The target was an ASCH domain-containing protein from Pseudomonadota.

Target sequence: MKIKALSVVAPSGTLIARGEKTLEVRRWHPDIASDEELLIIENRHYLRQDGEEDPDGHAVALVRVKTIRPFEKADIPAACASYYEDGWLAWELTDIRPVLCDQKVVAARGIYQVELDDVLLTSGTRKQEKQGRES

Starting minibinder sequence: MKLTAEEIRAIAEALRKDLDKEQKFRDPDSDGKILVIGGGDSLDVLYVAIYPSEDEEDPVREIDFHAGPADSDLYELVERAIRAIQ

Structure prediction before any mutation:
Amino acid sequence: MKIKALSVVAPSGTLIARGEKTLEVRRWHPDIASDEELLIIENRHYLRQDGEEDPDGHAVALVRVKTIRPFEKADIPAACASYYEDGWLAWELTDIRPVLCDQKVVAARGIYQVELDDVLLTSGTRKQEKQGRES
Amino acid sequence: MKLTAEEIRAIAEALRKDLDKEQKFRDPDSDGKILVIGGGDSLDVLYVAIYPSEDEEDPVREIDFHAGPADSDLYELVERAIRAIQ
Repeated sequence: MKIKALSVVAPSGTLIARGEKTLEVRRWHPDIASDEELLIIENRHYLRQDGEEDPDGHAVALVRVKTIRPFEKADIPAACASYYEDGWLAWELTDIRPVLCDQKVVAARGIYQVELDDVLLTSGTRKQEKQGRES
Repeated sequence: MKLTAEEIRAIAEALRKDLDKEQKFRDPDSDGKILVIGGGDSLDVLYVAIYPSEDEEDPVREIDFHAGPADSDLYELVERAIRAIQ
């Protein structure tokens, strides 16, 4: 399937997948309709320039973007943000569904299209690296 | 590498104007070491790295700095990120 994607730097994608981060904060409006699914790709590196890609991305969640509104200081907890700055937009994330995919997914800047086999996306949240540590 | 408060403030002001434009600081007291810092496309992370020189493609250290309390401003975030990469 072809699906729109957004890359976020770890651990923000994990926070979205867990429902802890319900606002994404950017300075731009996403090219996505409210009835379109957005695949959240988590990678470990800040993408420093236009056209830069990171092949080591992981799919972590499917979301929808409901409302795009000015970011406000009261939004800091829901955005899992470290500070407030004027001039940013809060994207309200809805229908959040954590997913897993065994294949890496390229991370890129902005909203981009990815092509994935539907059977590779399964419901679930990534577990800690050391499974069974507490069992 | 040690930056003055005025150097840190200048970095923070530049990042506030354009987060996509990475700031590079050359330590005058080092063998060409370069601090690189950028806020990127979101508020959630501040990239910070130390390179051994302008010609080197691999950093000696790099972190994605995720800050502490919600009351931090960009100056404090930049200062803490620079301290963290030391």

Every structure and outcome here was predicted by computation, and none was measured in an experiment.

## Trial 1: G40V+Y47L

The predicted binding outcome for G40V+Y47L, against the starting design as our running best, was a loss. The binder's loop residue G40 had hydrogen-bonded through its backbone to target Y46, while Y47, on strand 3, rested against that same tyrosine. The variant could not be placed reliably on the target. Either a stiffer loop or the missing aromatic ring could have been responsible.

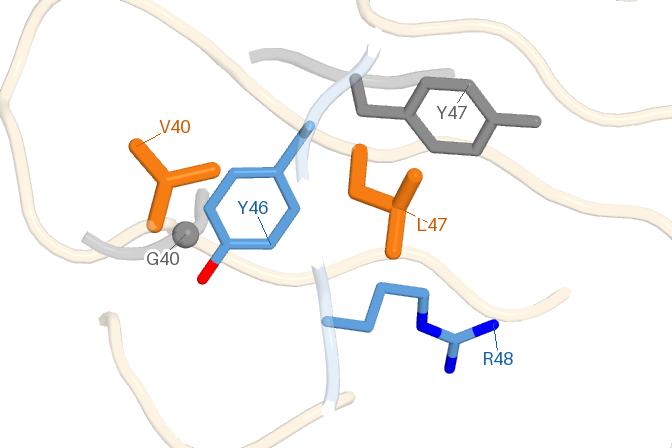
G40V and Y47L are shown with target Y46 and R48, with old side chains gray, new ones orange and target residues blue. These views use one predicted model apiece and draw its polar contacts as dashes; only those that persist from model to model count as bonds in the text.

## Trial 2: E22V

In predicted binding, E22V made the binder inferior to the running best. This loop glutamate had formed a salt bridge with target R48, and with valine there, the binder's position became uncertain. Valine is short and uncharged, so losing the charge pairing was a plausible cause.

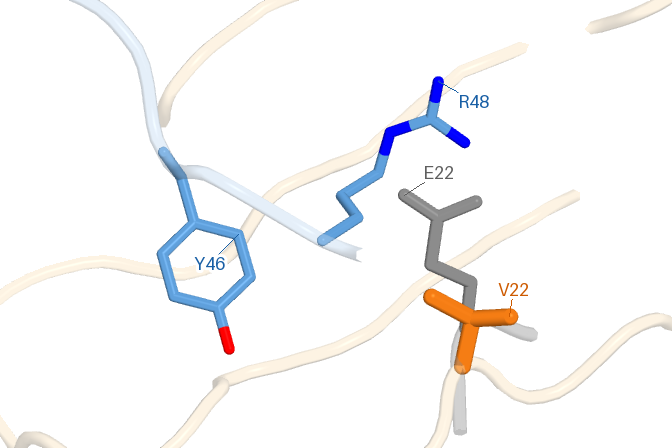
E22V is shown with target Y46 and R48.

## Trial 3: L19F

For the L19F variant, the computed strength of binding held about steady, and the substitution was not kept. The loop leucine had nestled against target R27 and W88, whereas phenylalanine met Y83 and W88. This spot apparently accepted either hydrophobic side chain.

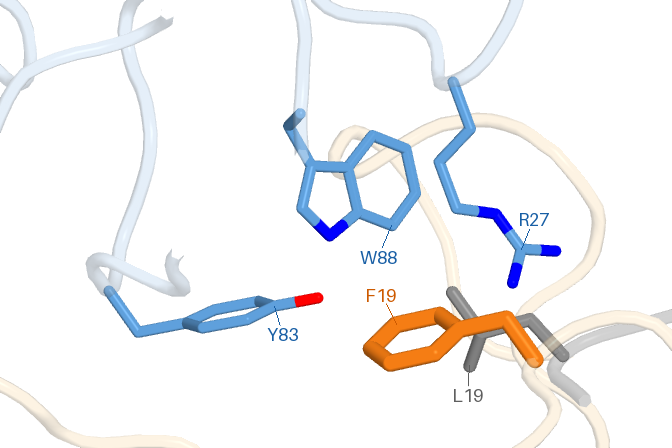
L19F is shown with target R27, Y83 and W88.

## Trial 4: H66L+D71V

Relative to the running best, H66L+D71V was predicted to favor complex formation, and both substitutions were carried forward. On strand 4, H66 had hydrogen-bonded to the backbone of target A10, while leucine only grazed target V9, A10 and G132. Loop position 71 went from brushing target S82 to brushing S82 and Y83.

Elsewhere, binder D64 settled against target Y46, and binder Y51 lost its hydrogen bond to target R48. These contacts did not clearly explain the gain, and neither substitution was tried alone.

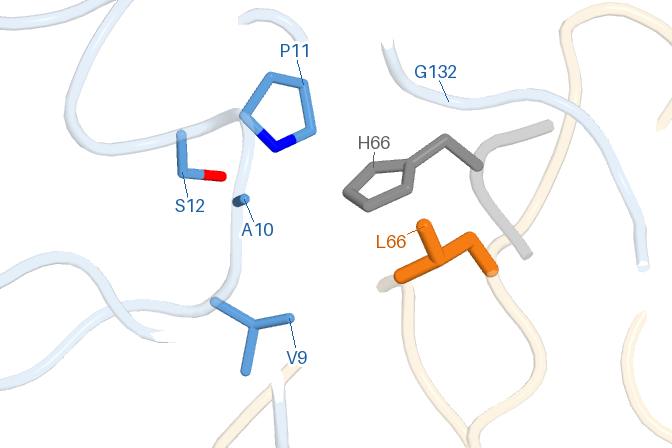
H66L is shown with target V9, A10, P11, S12 and G132.

## Trial 5: R80Y

Next came R80Y, and the predicted verdict was a roughly equivalent binder, so the running best stood. Neither arginine nor tyrosine at this helix 2 position kept up any contact with the target, which probably explained the indifference.

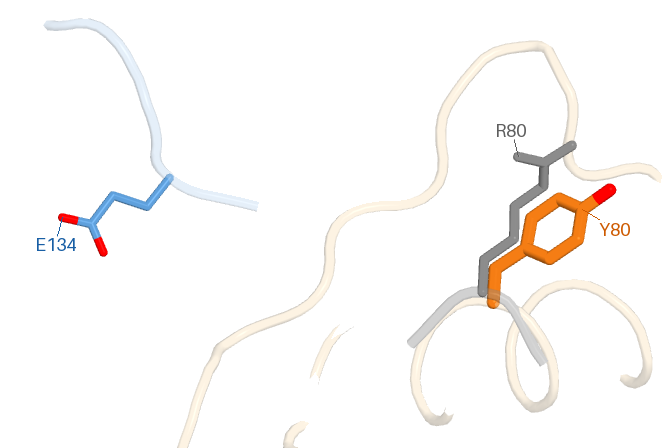
R80Y is shown with target E134.

## Trial 6: E22A+G40E+R80G

The modelled binding outcome for E22A+G40E+R80G, compared with the running best, was a large loss. No dependable arrangement of the complex emerged. Alanine could not supply E22's salt bridge to target R48, and glutamate may have strained the loop where G40's backbone had bonded to target Y46. R80 had no lasting partner on the target, though glycine could have loosened its helix.

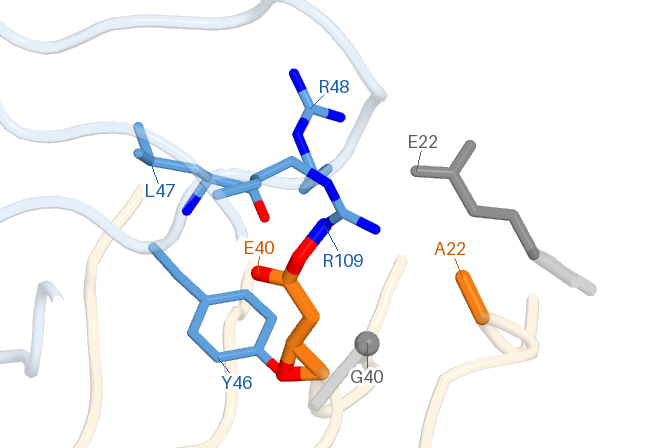
G40E and E22A are shown with target Y46, L47, R48 and R109.

## Trial 7: D18R+L43G

D18R+L43G was expected to leave the binder far inferior to the running best. Binder D18 had only skimmed target R27. Its fellow loop residue L43, however, had sat among target V25, F71, Y83 and W88, with a backbone hydrogen bond to Y83. The variant found no convincing fit. Emptying that largely aromatic pocket seemed the likelier cause, although a new arginine near target R27 could also have been repelled.

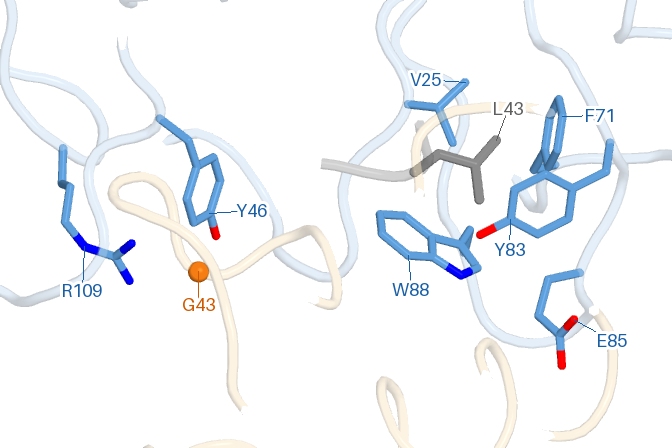
L43G is shown with target V25, F71, Y83 and W88, with the variant laid onto the earlier design's pose.

## Trial 8: Y47I

For the Y47I variant, predicted binding strength shrank sharply. In the running best, binder Y47 lay against target R48, and with isoleucine the binding geometry could no longer be trusted. Here we had a single substitution to interpret. A tyrosine ring offers arginine a broad, flat face, which a branched aliphatic side chain presumably could not replace.

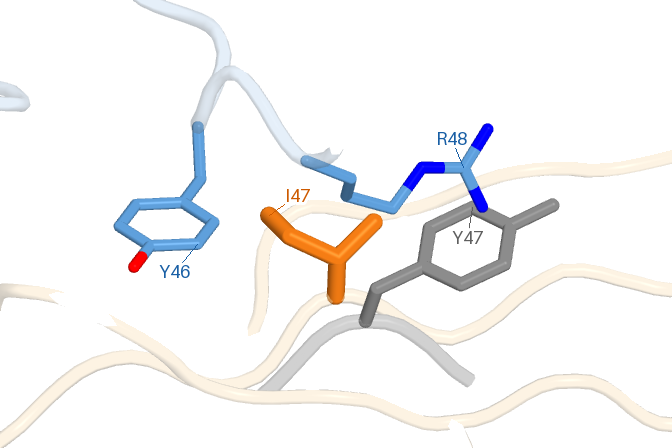
Y47I is shown with target Y46 and R48.

## Trial 9: D41Y

For D41Y, the computed verdict was a severely impaired binder. This loop aspartate had made a salt bridge with target R26, and had both hydrogen-bonded to and leaned against target W28. The tyrosine variant had no well-defined placement, suggesting that the site needed a negative charge, a smaller side chain, or both.

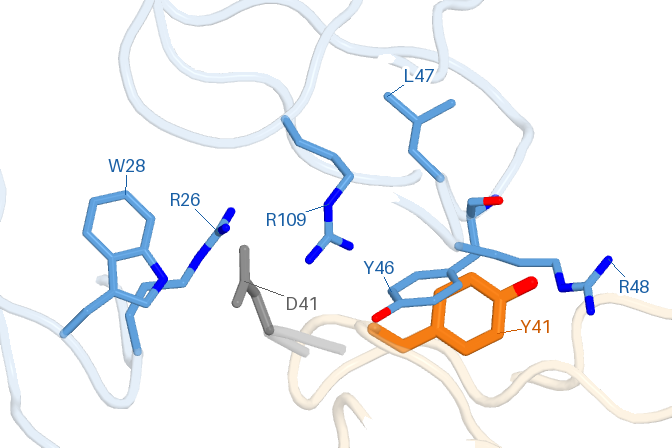
D41Y is shown with target R26, W28 and R109, with the variant overlaid on the earlier design's pose.

## Trial 10: Y47V+D64H+A67S

Against the running best, the predicted binding outcome for Y47V+D64H+A67S was a heavy loss. Binder Y47 had rested against target R48, D64 on strand 4 against target Y46, and loop residue A67 lightly against target S82. The new contacts could not be read reliably. The result echoed Y47I, another swap of the ring for a branched side chain, but the other substitutions may have contributed.

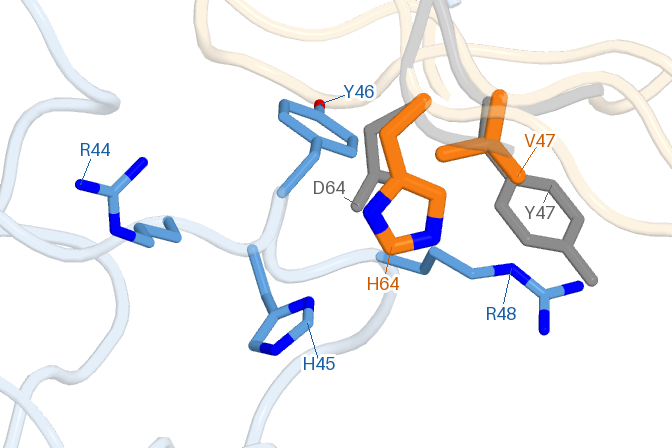
D64H and Y47V are shown with target R44, H45, Y46 and R48, with the variant superimposed on the earlier design's pose.

## Trial 11: V36Y+G40Y+I63H

In modelled binding, V36Y+G40Y+I63H made the binder much poorer than the running best. V36, on strand 2, had brushed target R48, G40 had its backbone bond to target Y46, and I63, on strand 4, made no persistent target contact. Where the variant would sit was unclear. Replacing G40 again accompanied a loss, though the strand substitutions might also have disturbed the binder's own fold.

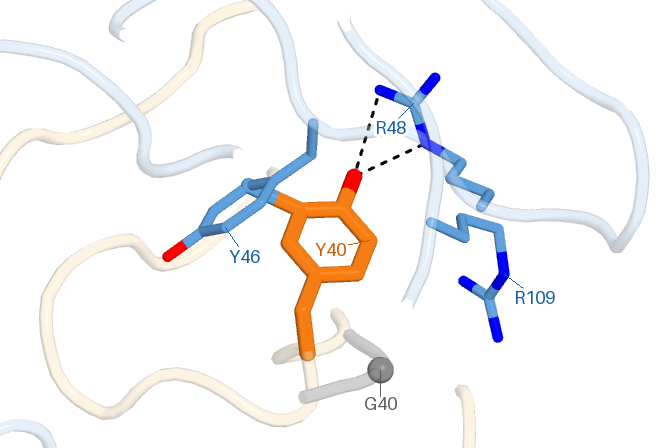
G40Y is shown with target Y46, R48 and R109.

## Trial 12: L43M+D64W+S72Y

For L43M+D64W+S72Y, the expected strength of binding fell steeply. Binder L43 had filled the aromatic pocket, D64 had lain against target Y46, and loop residue S72 had just reached target Y83. No credible complex was obtained. Methionine preserved hydrophobic character but changed shape, and the bulky new rings may have crowded the interface, so the blame could not be assigned.

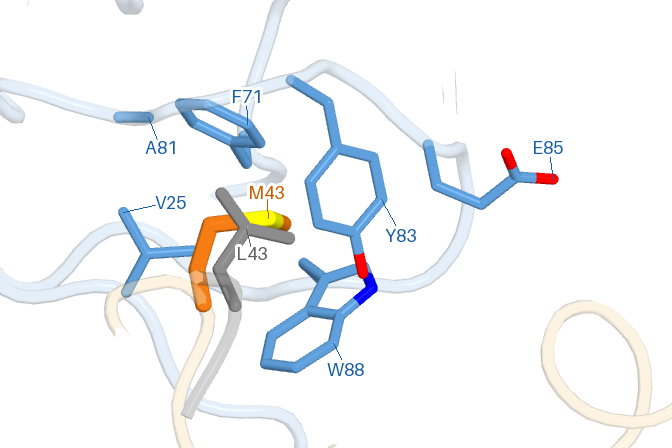
L43M is shown with target V25, F71, Y83 and W88.

## Trial 13: E22W+L43M+Y47E

Relative to the running best, E22W+L43M+Y47E was predicted to disfavor complex formation strongly. Target R48 was deprived of both its salt-bridge partner, binder E22, and the ring of binder Y47, while the pocket leucine changed too. The binder's placement was left unresolved. Because L43M only appeared alongside other substitutions, its own cost remained unknown.

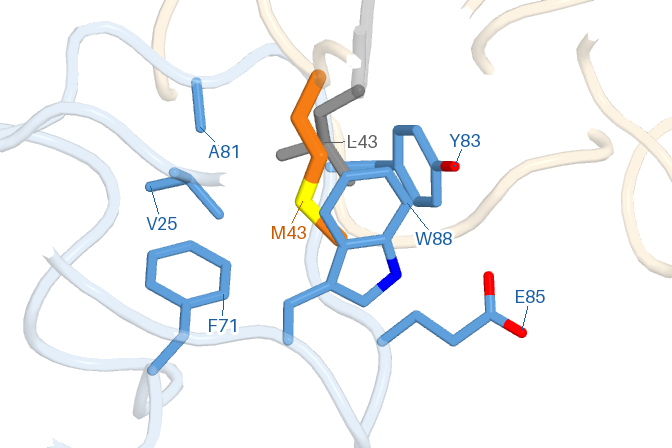
L43M is shown with target V25, F71, A81, Y83, E85 and W88.

## Trial 14: D73S

For D73S, the predicted verdict was an improved binder, and it became the running best. Aspartate and serine at this loop position each made only glancing contact with target Y83, but binder Y51 regained its hydrogen bond to target R48. The local contacts did not explain the gain, which may have been indirect.

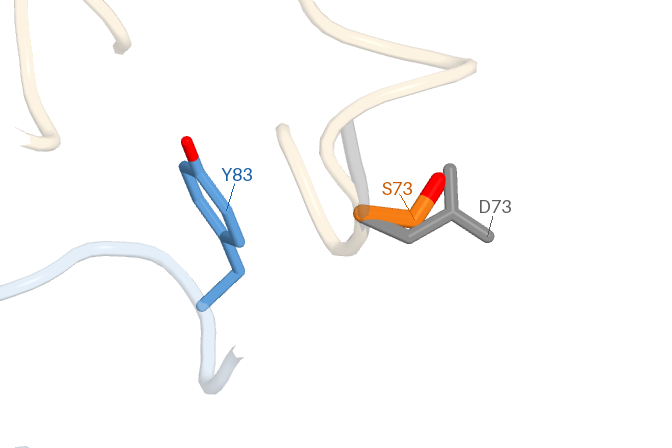
D73S is shown with target Y83.

## Trial 15: G40L+D41E+L43D

The computed binding outcome for G40L+D41E+L43D, set against the running best, was a large loss. The binder shifted on the target. Its position 40 traded a backbone hydrogen bond with target Y46 for one with R27, and the new leucine took over contact with target Y83 and W88. Binder E41 formed salt bridges with target R26 and R109 but lacked aspartate's hydrogen bond to W28.

Binder D43 gave up leucine's aromatic neighbors for target V25 and A81 and a backbone bond with S82. Links from binder R16, D20 and Y51 to target R27, R109 and R48, respectively, disappeared. A charge in the hydrophobic pocket may have helped drive the rearrangement.

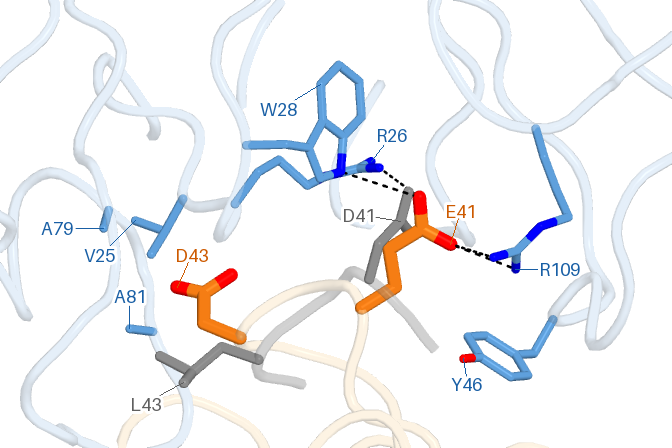
L43D and D41E are shown with target V25, R26, W28, A81 and R109.

## Trial 16: L19F+G38Y+D41E

In predicted binding, L19F+G38Y+D41E made the binder far superior to the running best, and all three substitutions were kept. Binder F19 retained leucine's contacts with target R27 and W88, and position 38, on strand 2, went from grazing target Y46 to grazing R48. Binder E41 preserved the salt bridge to target R26 and the hydrogen bond to W28, while adding close contact with W28 and a salt bridge to R109.

Elsewhere, binder L43 reached target V25, D44 hydrogen-bonded to target S82, and D64 paired with target R48. Binder R16 lost its bonds to target R27 and E85, and D20 its bridge to target R109. Glutamate's longer reach was an attractive explanation, but it was never isolated, and it had not rescued the previous trial, where G40 and L43 were replaced.

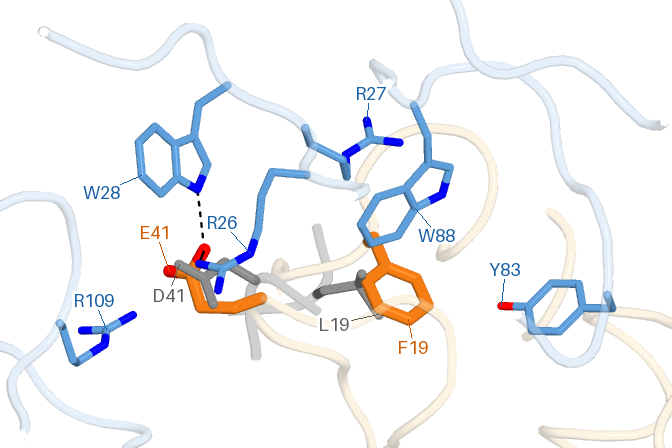
D41E and L19F are shown with target R26, R27, W28, W88 and R109.

## Trial 17: R16Y+L66I

For the R16Y+L66I variant, modelled binding strength declined. On helix 1, R16 had lain against target E85 and formed a salt bridge with D86. Tyrosine touched both and hydrogen-bonded to D86, but offered this acidic patch no positive charge, a plausible reason for the loss. Binder position 66 also gave up a faint contact with target Y46.

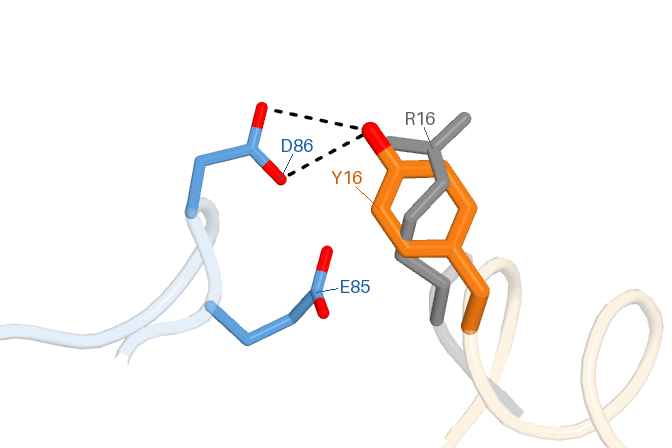
R16Y is shown with target E85 and D86.

## Trial 18: D44N+L74F

Relative to the running best, D44N+L74F was computed to disfavor complex formation greatly. The binder's loop residue D44 had hydrogen-bonded to the backbone and side chain of target S82, whereas asparagine bonded to the backbone of target C80. On helix 2, phenylalanine met target Y83 as leucine had.

Binder E41 lost its hydrogen bond to target W28, and D64 its bridge to target R48. A bridge from binder R16 to target E85, and closer contact of binder Y38 with target Y46 and R48, apparently did not compensate. Either substitution could have unsettled the polar network.

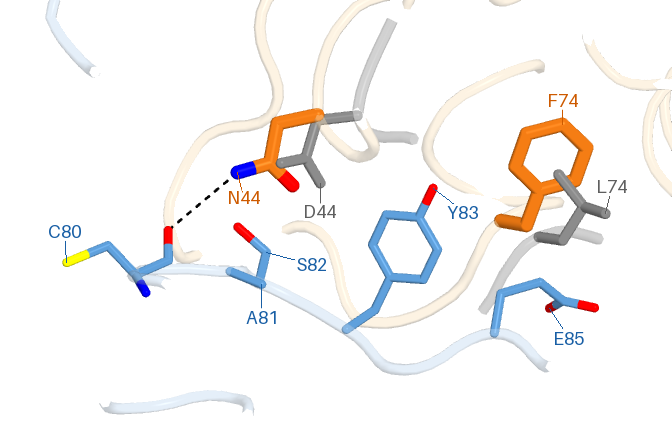
D44N and L74F are shown with target C80, S82 and Y83.

## The design and its lessons

The overall best came from trial 16 and carried L19F+G38Y+D41E+H66L+D71V+D73S. It was predicted to bind far better than the starting design, with a confidently modelled interface.

Final sequence: MKLTAEEIRAIAEALRKDFDKEQKFRDPDSDGKILVIYGGESLDVLYVAIYPSEDEEDPVREIDFLAGPAVSSLYELVERAIRAIQ

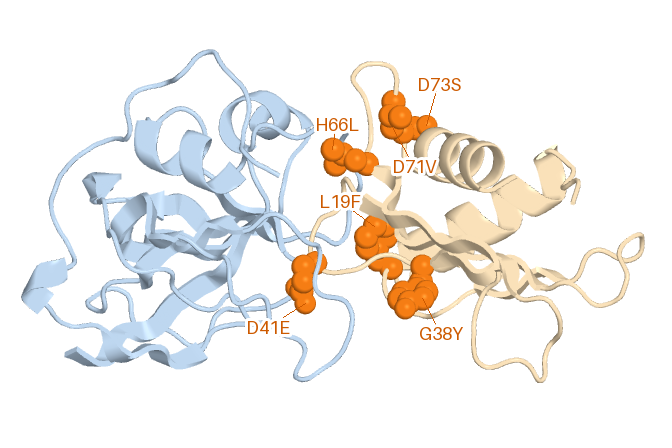
The whole final complex is shown with the target pale blue, the binder pale orange and the side chains that differ from the start as orange spheres.

So what did this target want? The predictions favored a binder loop with an acid at 41, glutamate in the best design, facing target R26, W28 and R109. Beside it, they favored leucine at 43 against target V25, Y83 and W88, and aspartate at 44 bonding to target S82. Leucine or phenylalanine at binder position 19 covered target R27 and W88, while binder L74 and L77 flanked target Y83.

Around target Y46 and R48, the predictions favored tyrosine at binder position 47, accompanied by V45 and an acidic D64. Binder E22 mattered early, although its salt bridge was not among the final contacts. Arginine at binder position 16 suited the target's acidic E85 and D86.

The clearest things to avoid, each predicted to hurt on its own, were tyrosine at 41, isoleucine at 47 and valine at 22. Every variant that replaced G40 or L43 also fared worse, always with other substitutions present, so the predictions favored keeping that glycine and leucine in place.